# Substitutions in a minibinder against a Henriciella chaperone family protein

## The target surface

The binder covered a largely helical surface toward the C-terminal end of its target, a ubiquinol-cytochrome C chaperone family protein from Henriciella. The target sequence may represent only one domain.

Target sequence: MAWLKRILFPERHERTKAARKIFSAIVAQSRQPQLYAEVGLPDTLEGRFHAIALYAALVFPRLESAGATGKNISHELNRYIFDSFDSALRETGVGDASIARKVRKMGETFAGIGNAVQVALREDDPVSAISNVLERNAITDSHGSTQLSKALIVDAAVLSGVADDDLLAGETGWQAHG

Starting binder, 63 residues: SKELISLLKEFISLAEQVIPKAIFVLKNKGSENDEQYNNELQPLVNQRQAVFDQIEEYIKEHQ

The two are predicted to dock like this:
């Protein structure tokens, strides 16, 4: 009974709502036409997966810095992301027997890219550091890597300026158009 | 065309302003001036996006 859970567990309902809003913002950023037209991300399942991973990499540490509520929203957000990987694989015709293995592999790649981006953002020259991450992981070529690196830095800066209470309500400050 | 070139020049000018300010915001998070720096960054980000949208619309309508 969804309405009964809202009455009994209002904090849990608000966290689920915030996680959904943040997931939608990540998806909207990852679908910006500029990423595919100007930066040169391939307009494929893999290219879209990489874009989601990059924008999620910006959001998770910001959520983790917003106390226990932020950490709980981060957990819910992670579930939304992996559910979307599962759904995308099933739509391409991947059989039930291989879904779990393929989602696990996507998760390992997701975590590796996420960690590398987070480390690179803290470097003295984050444009160059993030560009190297993008090229190392074959996400972009050398032409597109600088442009995507700059886009990620701007979006990270915007996100850092969002107040904790607004973030915990699901606001990222991003104005992507889907 | 002359209109498209003007938009491209404006976009490049805004990008040159936004990137160093974004890096500055990230490196100076937690300072007493955080709110001021974010208030200076956000309008430039919005304006750059608006110019980009105009470029896309121009190209769509004229080509």
């Amino acid at each position: 009974m969804a309405w009964l859970k809202r009455i009994l567990f209002p904090e849990r309902h608000e966290r689920t709502k915030a996680a959904r809003k943040i997931f939608s913002a990540i998806v909207a950023q990852s679908r910006q036409p500029q990423l595919y037209a100007e930066v040169g991300l391939p307009d494929t399942l893999e290219g879209r997966f990489h874009a989601i991973a990059l924008y999620a990499a910006l959001v998770f540490p910001r959520l983790e810095s917003a106390g226990a509520t932020g950490k709980n929203i981060s957990h819910e957000l992670n579930r939304y992301i992996f559910d979307s990987f599962d759904s995308a694989l099933r739509e391409t015709g991947v059989g039930d027997a291989s879904i779990a293995r393929k989602v696990r592999k996507m998760g390992e790649t997701f975590a590796g890219i996420g960690n590398a981006v987070q480390v690179a953002l803290r470097e003295d020259d984050p444009v160059s550091a993030i560009s190297n991450v993008l090229e190392r992981n074959a996400i972009t070529d050398s032409h597109g890597s600088t442009q995507l690196s700059k886009a990620l830095i701007v979006d990270a800066a915007v996100l850092s300026g969002v107040a904790d209470d607004d973030l915990l309500a699901g606001e990222t400050g991003w104005q992507a158009h889907g | 065309s002359k209109e498209l070139i003007s938009l491209l020049k404006e976009f490049i000018s805004l990008a040159e302003q936004v990137i160093p300010k974004a890096i500055f915001v990230l490196k100076n998070k937690g300072s007493e001036n955080d709110e001021q720096y974010n208030n200076e960054l956000q309008p430039l980000v919005n304006q750059r996006q608006a110019v980009f949208d105009q470029i896309e619309e121009y190209i769509k309508e004229h080509q």

The center of this surface was a helix displaying the nonpolar target residues I153, V154, A157 and V158, flanked by K150, S160 and G161. Binder V18, A22, V25 and L26 on the first helix, and L41 and V45 on the second, rested against it. To one side, target P126 and the loop residue D124 met binder I23 and K27.

All structures and outcomes here were computed, with no affinity measurements behind them. Each design was compared with the template, the best design up to that point.

## The second helix and the rim of the site

Design 1 combined N38Q and N46T, and was expected to enhance affinity. Binder N38 had simply rested against target G161. Glutamine, one methylene longer, kept that contact and formed hydrogen bonds to target S160 and the backbone of A157. Binder T46 also hydrogen-bonded to target Q175, which N46 had only grazed. Either gain could have mattered, and both substitutions entered the template.

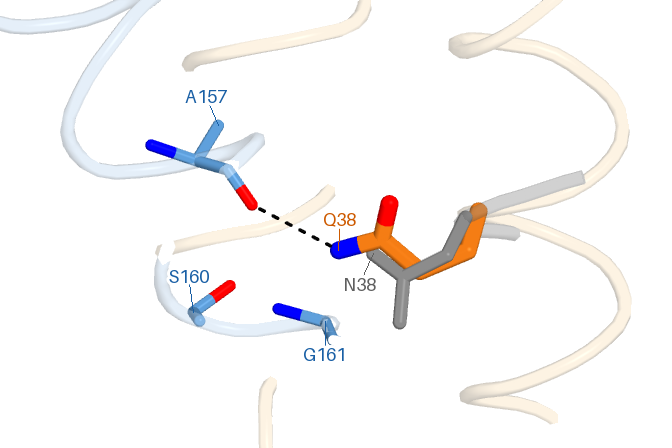
N38Q beside target A157, S160 and G161, with the old side chain in gray, the new one in orange and target residues in blue. Here and below, any dashes link polar atoms that lie close in one sampled model; the text follows the consensus of the predictions, so the two can differ.

In design 2, L41W with E56L was expected to reduce affinity. Binder L41 had lain against target A157, while E56 only brushed target P33. The variant could not be placed reliably, so its contacts were unknown. An indole ring may have been too bulky for the leucine's place, although the loss of the glutamate could also have contributed.

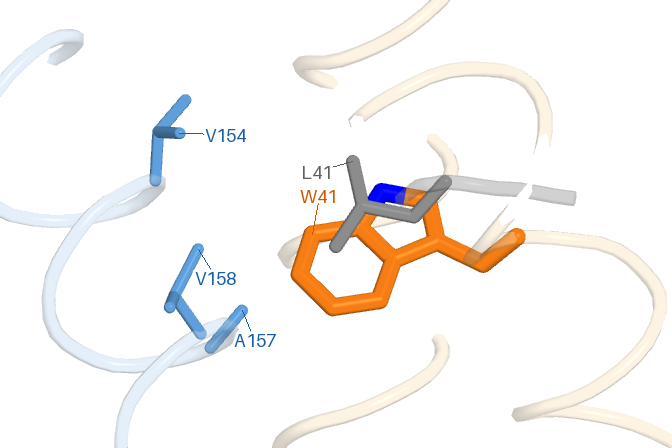
L41W with target V154, A157 and V158.

Design 3 introduced K27E and Q49E, for an expected large reduction in affinity. In the template, binder K27 hydrogen-bonded to the backbone of target E123 and D124, and binder Q49 leaned on target Q175. No dependable complex emerged. Glutamate cannot donate hydrogen bonds as lysine does, and at position 27 it would have faced two acidic residues.

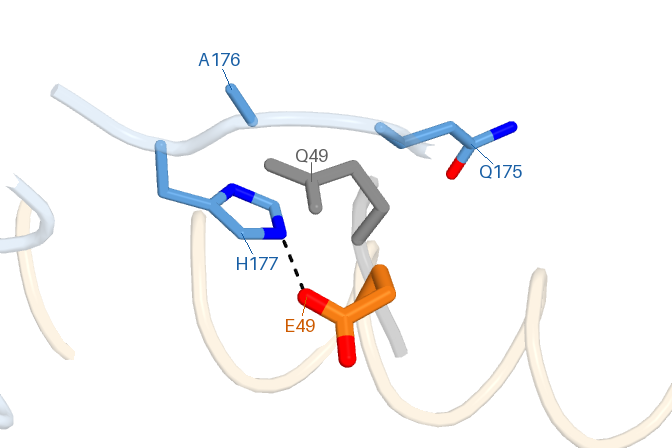
Q49E with target Q175, A176 and H177.

Pairing Q49E with V25T in design 4 was also expected to reduce affinity sharply. The binding mode was again uncertain. Threonine resembles valine in shape, but would have put a hydroxyl into the nonpolar contact between binder V25 and target A157. The recurrence of Q49E cast suspicion on the glutamate without isolating its effect.

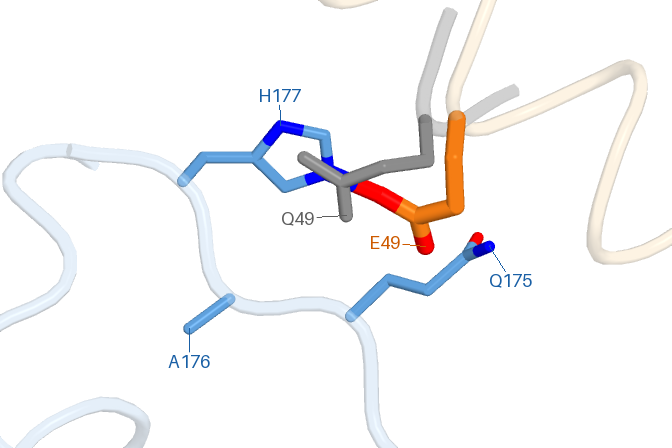
Q49E near target Q175, A176 and H177.

## The first helix and its neighbors

Reduced affinity was expected for design 5, which carried I19M and E56I. Binder M19 preserved the isoleucine's contact with target K150 and reached target I153, but binder A22 lost its own contact with I153. The longer, more flexible methionine may have redistributed the packing without improving it. Binder I56 made no persistent contact. Both designs with a nonpolar residue at 56 had fared worse, though its faint original contact did little to explain why.

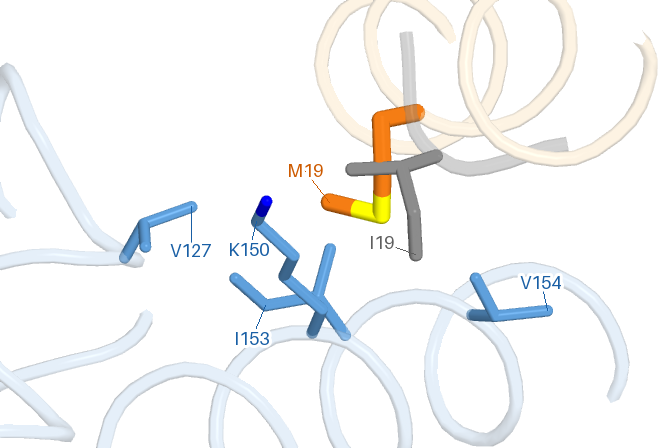
I19M among target V127, K150, I153 and V154.

Design 6, with I19V, K27M and T46L, was expected to reduce affinity greatly. Its position on the target was unresolved. Valine shortened the side chain that had met target K150. Neither methionine nor leucine could supply the side-chain hydrogen bonds that binder K27 had made to the target E123–D124 backbone and binder T46 to target Q175. Any of these changes could have been responsible.

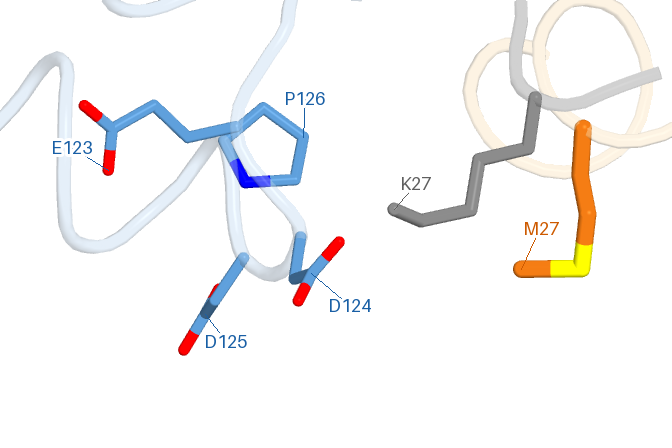
K27M, laid onto the template's pose, with target E123, D124 and P126.

For design 7, A22I, K27L and R48E together were expected to reduce affinity severely. Binder A22 had fitted against target I153 and V154, where a branched side chain might have pushed the helices apart. Leucine removed the hydrogen-bond donor at 27, and glutamate reversed the charge of binder R48, which only skimmed target V154. With no credible placement of the variant, these explanations remained inferences.

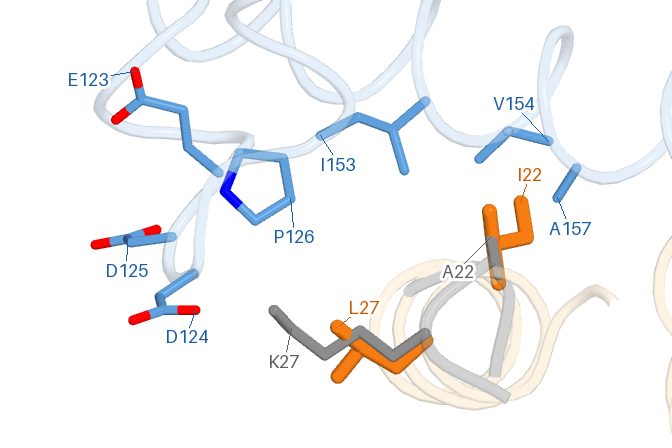
K27L and A22I, superimposed on the template's pose, with target E123, D124, P126, I153 and V154.

## The polar margins

Design 8 carried Q38Y and T46N and was expected to leave affinity essentially unchanged. Binder Y38 gave up the glutamine's hydrogen bonds to target A157 and S160. It instead bonded to the backbone of target V158 and lay against V158 and G161. Binder N46 hydrogen-bonded to target Q175 as threonine had, while binder L41 lost its contact with target A157. The gains and losses apparently balanced, and the template was retained.

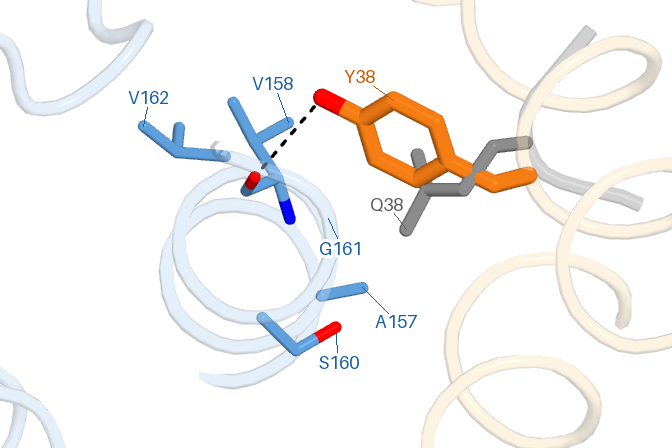
Q38Y with target A157, V158, S160 and G161.

Little change in affinity was likewise expected from K27H and T46Q in design 9. Binder H27 hydrogen-bonded to the backbone of target L121 and E123 and rested on D124 and P126, suggesting that histidine could take over the lysine's role. Binder Q46 lost the bond to target Q175. Binder V25 also lost its packing against target A157, and Q38 its hydrogen bond to that residue's backbone. Neither substitution was kept.

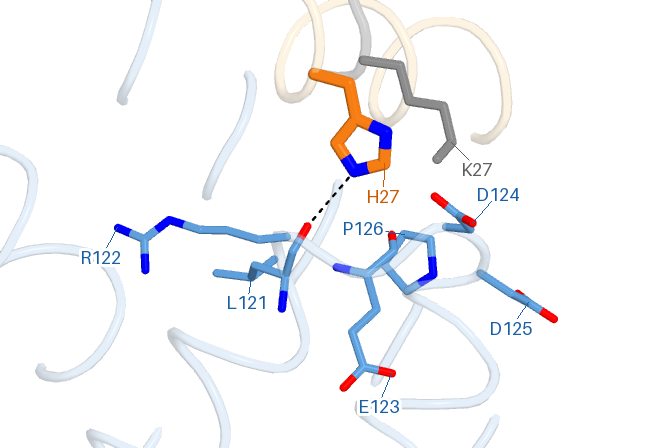
K27H alongside target L121, E123, D124 and P126.

## The central patch and the target's flanking loops

A22I, I23N and R48S made up design 10 and were expected to reduce affinity substantially. The model gave no trustworthy arrangement of the two chains. Isoleucine at 22 again risked crowding target I153 and V154. Asparagine replaced binder I23, which lightly touched target V127 and I153, with a polar group poorly suited to those neighbors. Serine at 48 was probably too short to reach target V154.

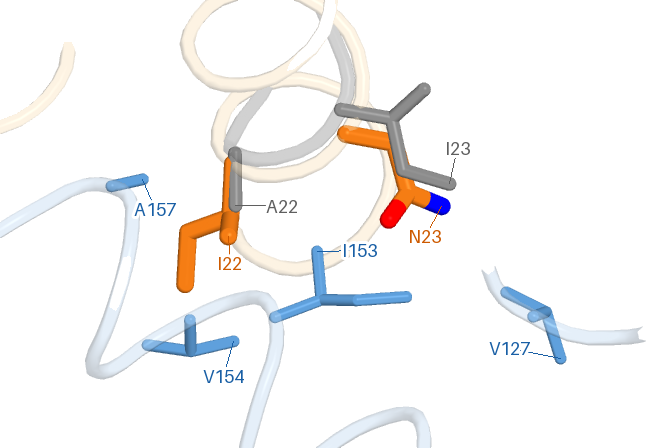
A22I and I23N, overlaid on the template's pose, with target V127, I153, V154 and A157.

Design 11 brought together P20A, T46N and Q49R, which were expected to enhance affinity. Binder R49 lay against target H177, whereas glutamine had rested on Q175. Binder N46, the starting residue restored, only grazed Q175. Position 20 had no lasting target contact before or after, but replacing proline with alanine may have regularized the first helix. Binder I19 gained a contact with target I153, while binder V45 and F52 lost theirs with target V158 and Q34, respectively. No single substitution could be credited, and all three passed into the template.

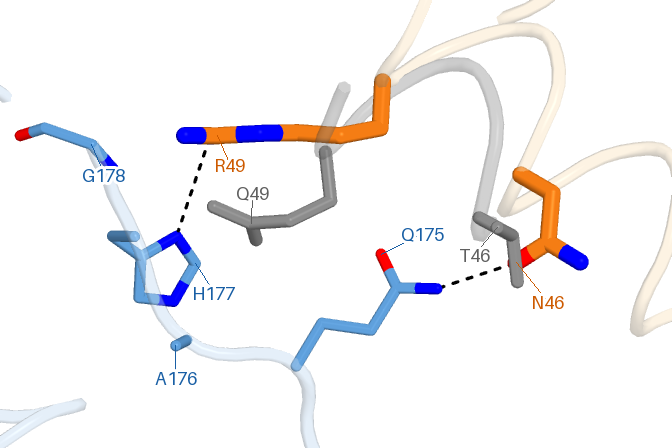
Q49R and T46N with target Q175, H177 and G178.

With I23Y and K27N, design 12 was expected to reduce affinity markedly. Binder I23 now sat on target P126, and K27 hydrogen-bonded to the backbone of target D124. The variant's contacts could not be established. Tyrosine may have been too large beside the proline, and asparagine, although a hydrogen-bond donor, may have been too short to reach the loop.

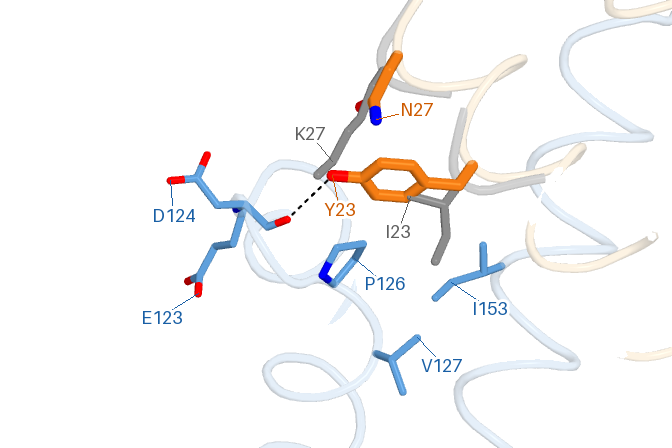
I23Y and K27N with target E123, D124, P126 and V127.

Enhanced affinity was expected from V18R and P43V in design 13. Binder R18 maintained the valine's packing on target V154 and added a hydrogen bond to the backbone of G178, the target's last residue. Arginine plausibly suited this border because its hydrocarbon stem could cover a nonpolar residue while its charged tip reached a polar group. Position 43 stayed clear of the target, although removing its proline may have steadied the second helix. Binder L41 gained a contact with target V158. The two effects were not separable, and this design became the template.

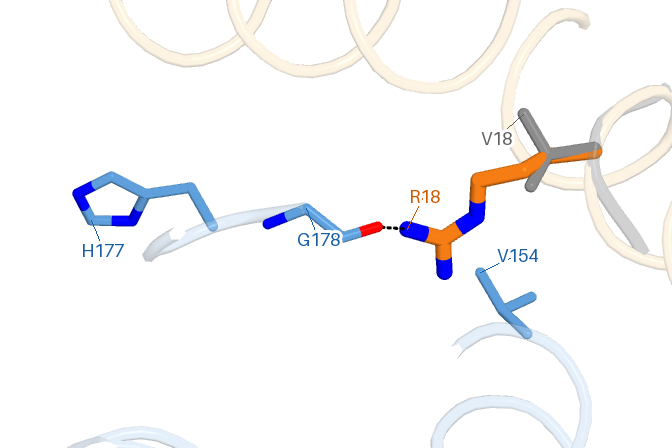
V18R with target V154, H177 and G178.

## The target's C-terminus and the opposing helices

Design 14 contained A22V and R48Y, a combination expected to reduce affinity steeply. In the updated template, binder R48 hydrogen-bonded to the backbone of target H177, a bond that the more rigid tyrosine might not have reproduced. Even valine may have been too large against target I153 and V154, but no reliable complex was available to show this. Every enlargement of A22 had come with a substitution at 48, so the two effects stayed confounded.

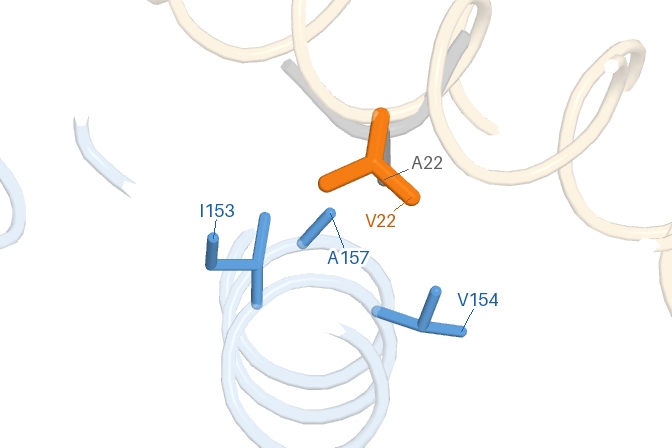
A22V, placed on the template's pose, with target I153, V154 and A157.

The aromatic substitutions of design 15, R18W, L26F and R48Y, were expected to reduce affinity by a wide margin. Its binding geometry was indeterminate. It lacked both of the binder arginines that had bonded to the backbone of target H177 and G178. Phenylalanine may also have fitted poorly where binder L26 had nestled against target A156 and A157.

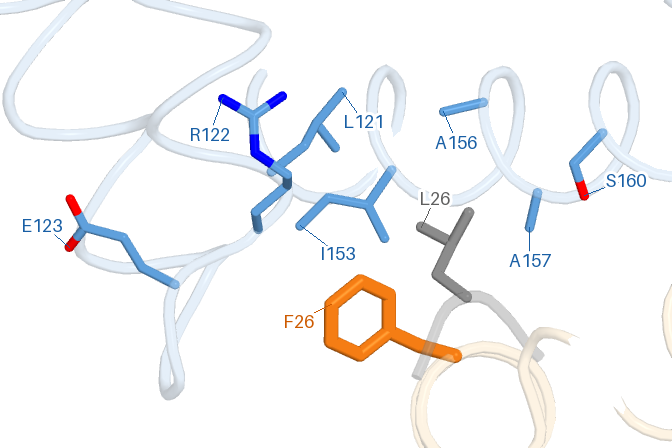
L26F, laid onto the template's pose, with target I153, A156, A157 and S160.

In design 16, I23K and R49E were expected to reduce affinity drastically. Lysine put a charge where binder I23 had covered target P126, and glutamate replaced binder R49, which by now hydrogen-bonded to target Q175. As with the earlier glutamates at 49, no well-defined complex was obtained. The carboxylate may have been unfavorable near the target's C-terminus, though it was never tested alone.

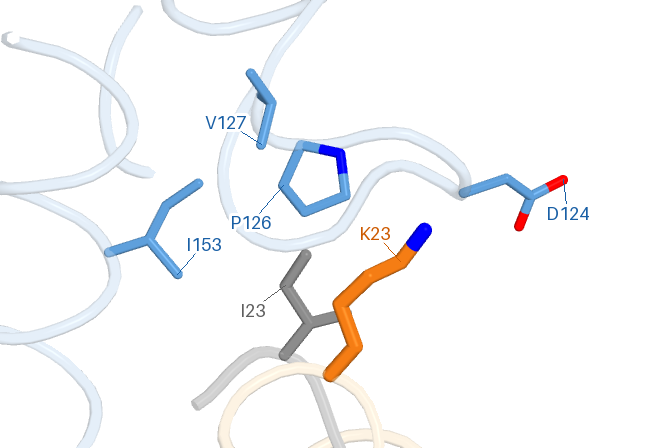
I23K, superimposed on the template's pose, with target D124, P126, V127 and I153.

A large reduction in affinity was expected when design 17 combined K27F with R48T. The model left the binder's placement in doubt. Phenylalanine could not replace the hydrogen bond from binder K27 to the backbone of target D124, and threonine probably could not span the distance from position 48 to the backbone of target H177. The pair may thus have loosened both edges of the site.

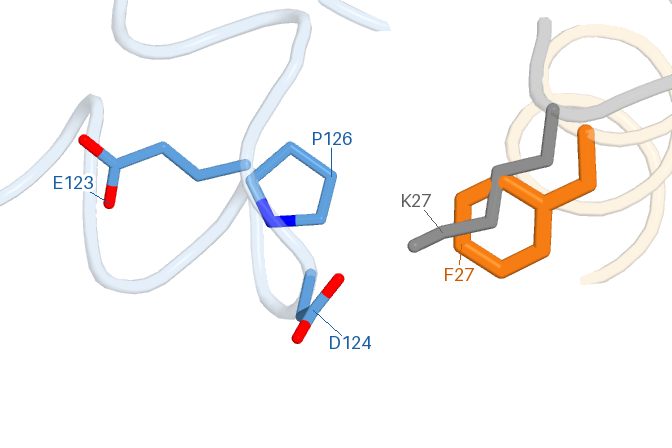
K27F, overlaid on the template's pose, with target E123, D124 and P126.

## The complete interface

Design 13 was the best overall, with a confidently modelled interface and a predicted affinity far above that of the starting binder. It differed from the start by V18R, P20A, N38Q, P43V and Q49R, position 46 having returned to asparagine.

Final binder: SKELISLLKEFISLAEQRIAKAIFVLKNKGSENDEQYQNELQVLVNQRRAVFDQIEEYIKEHQ

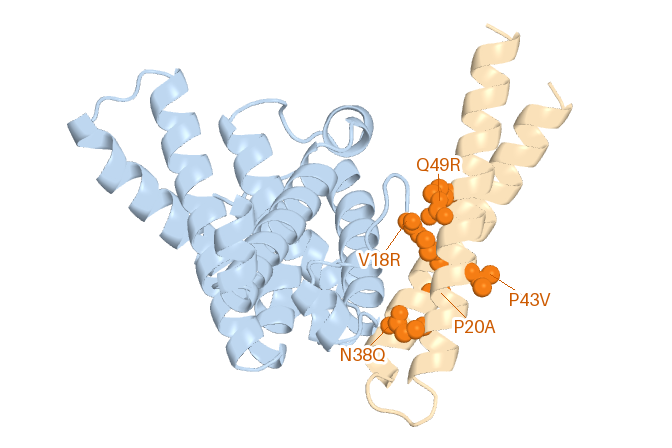
The whole final complex, with the target in pale blue, the binder in pale orange and side chains that differ from the start as orange spheres.

The predictions favored a compact aliphatic center: binder I19, A22, V25, L26 and L41 against target I153, V154, A156, A157 and V158, with binder I23 on target P126. Around it they favored polar side chains long enough to reach the target's backbone. Lysine, or possibly histidine, suited position 27 at the target's acidic loop, and glutamine, or possibly tyrosine, suited position 38 near target G161. Binder arginines at 18, 48 and 49 engaged target G178, H177 and Q175, respectively, with binder V45 and F52 packing against the same tail. Position 46 accepted several polar residues, and both improvements after the first included the removal of a helical proline.

The predictions disfavored designs with larger residues at 22, 26 or 41, polar or aromatic replacements at 23, threonine at 25, glutamate at 49 or any replacement of R48. The same held for acidic, nonpolar or short side chains at 27 and, less severely, for methionine at 19 and nonpolar residues at 56. Because every design carried several substitutions, these preferences described combinations more securely than individual residues.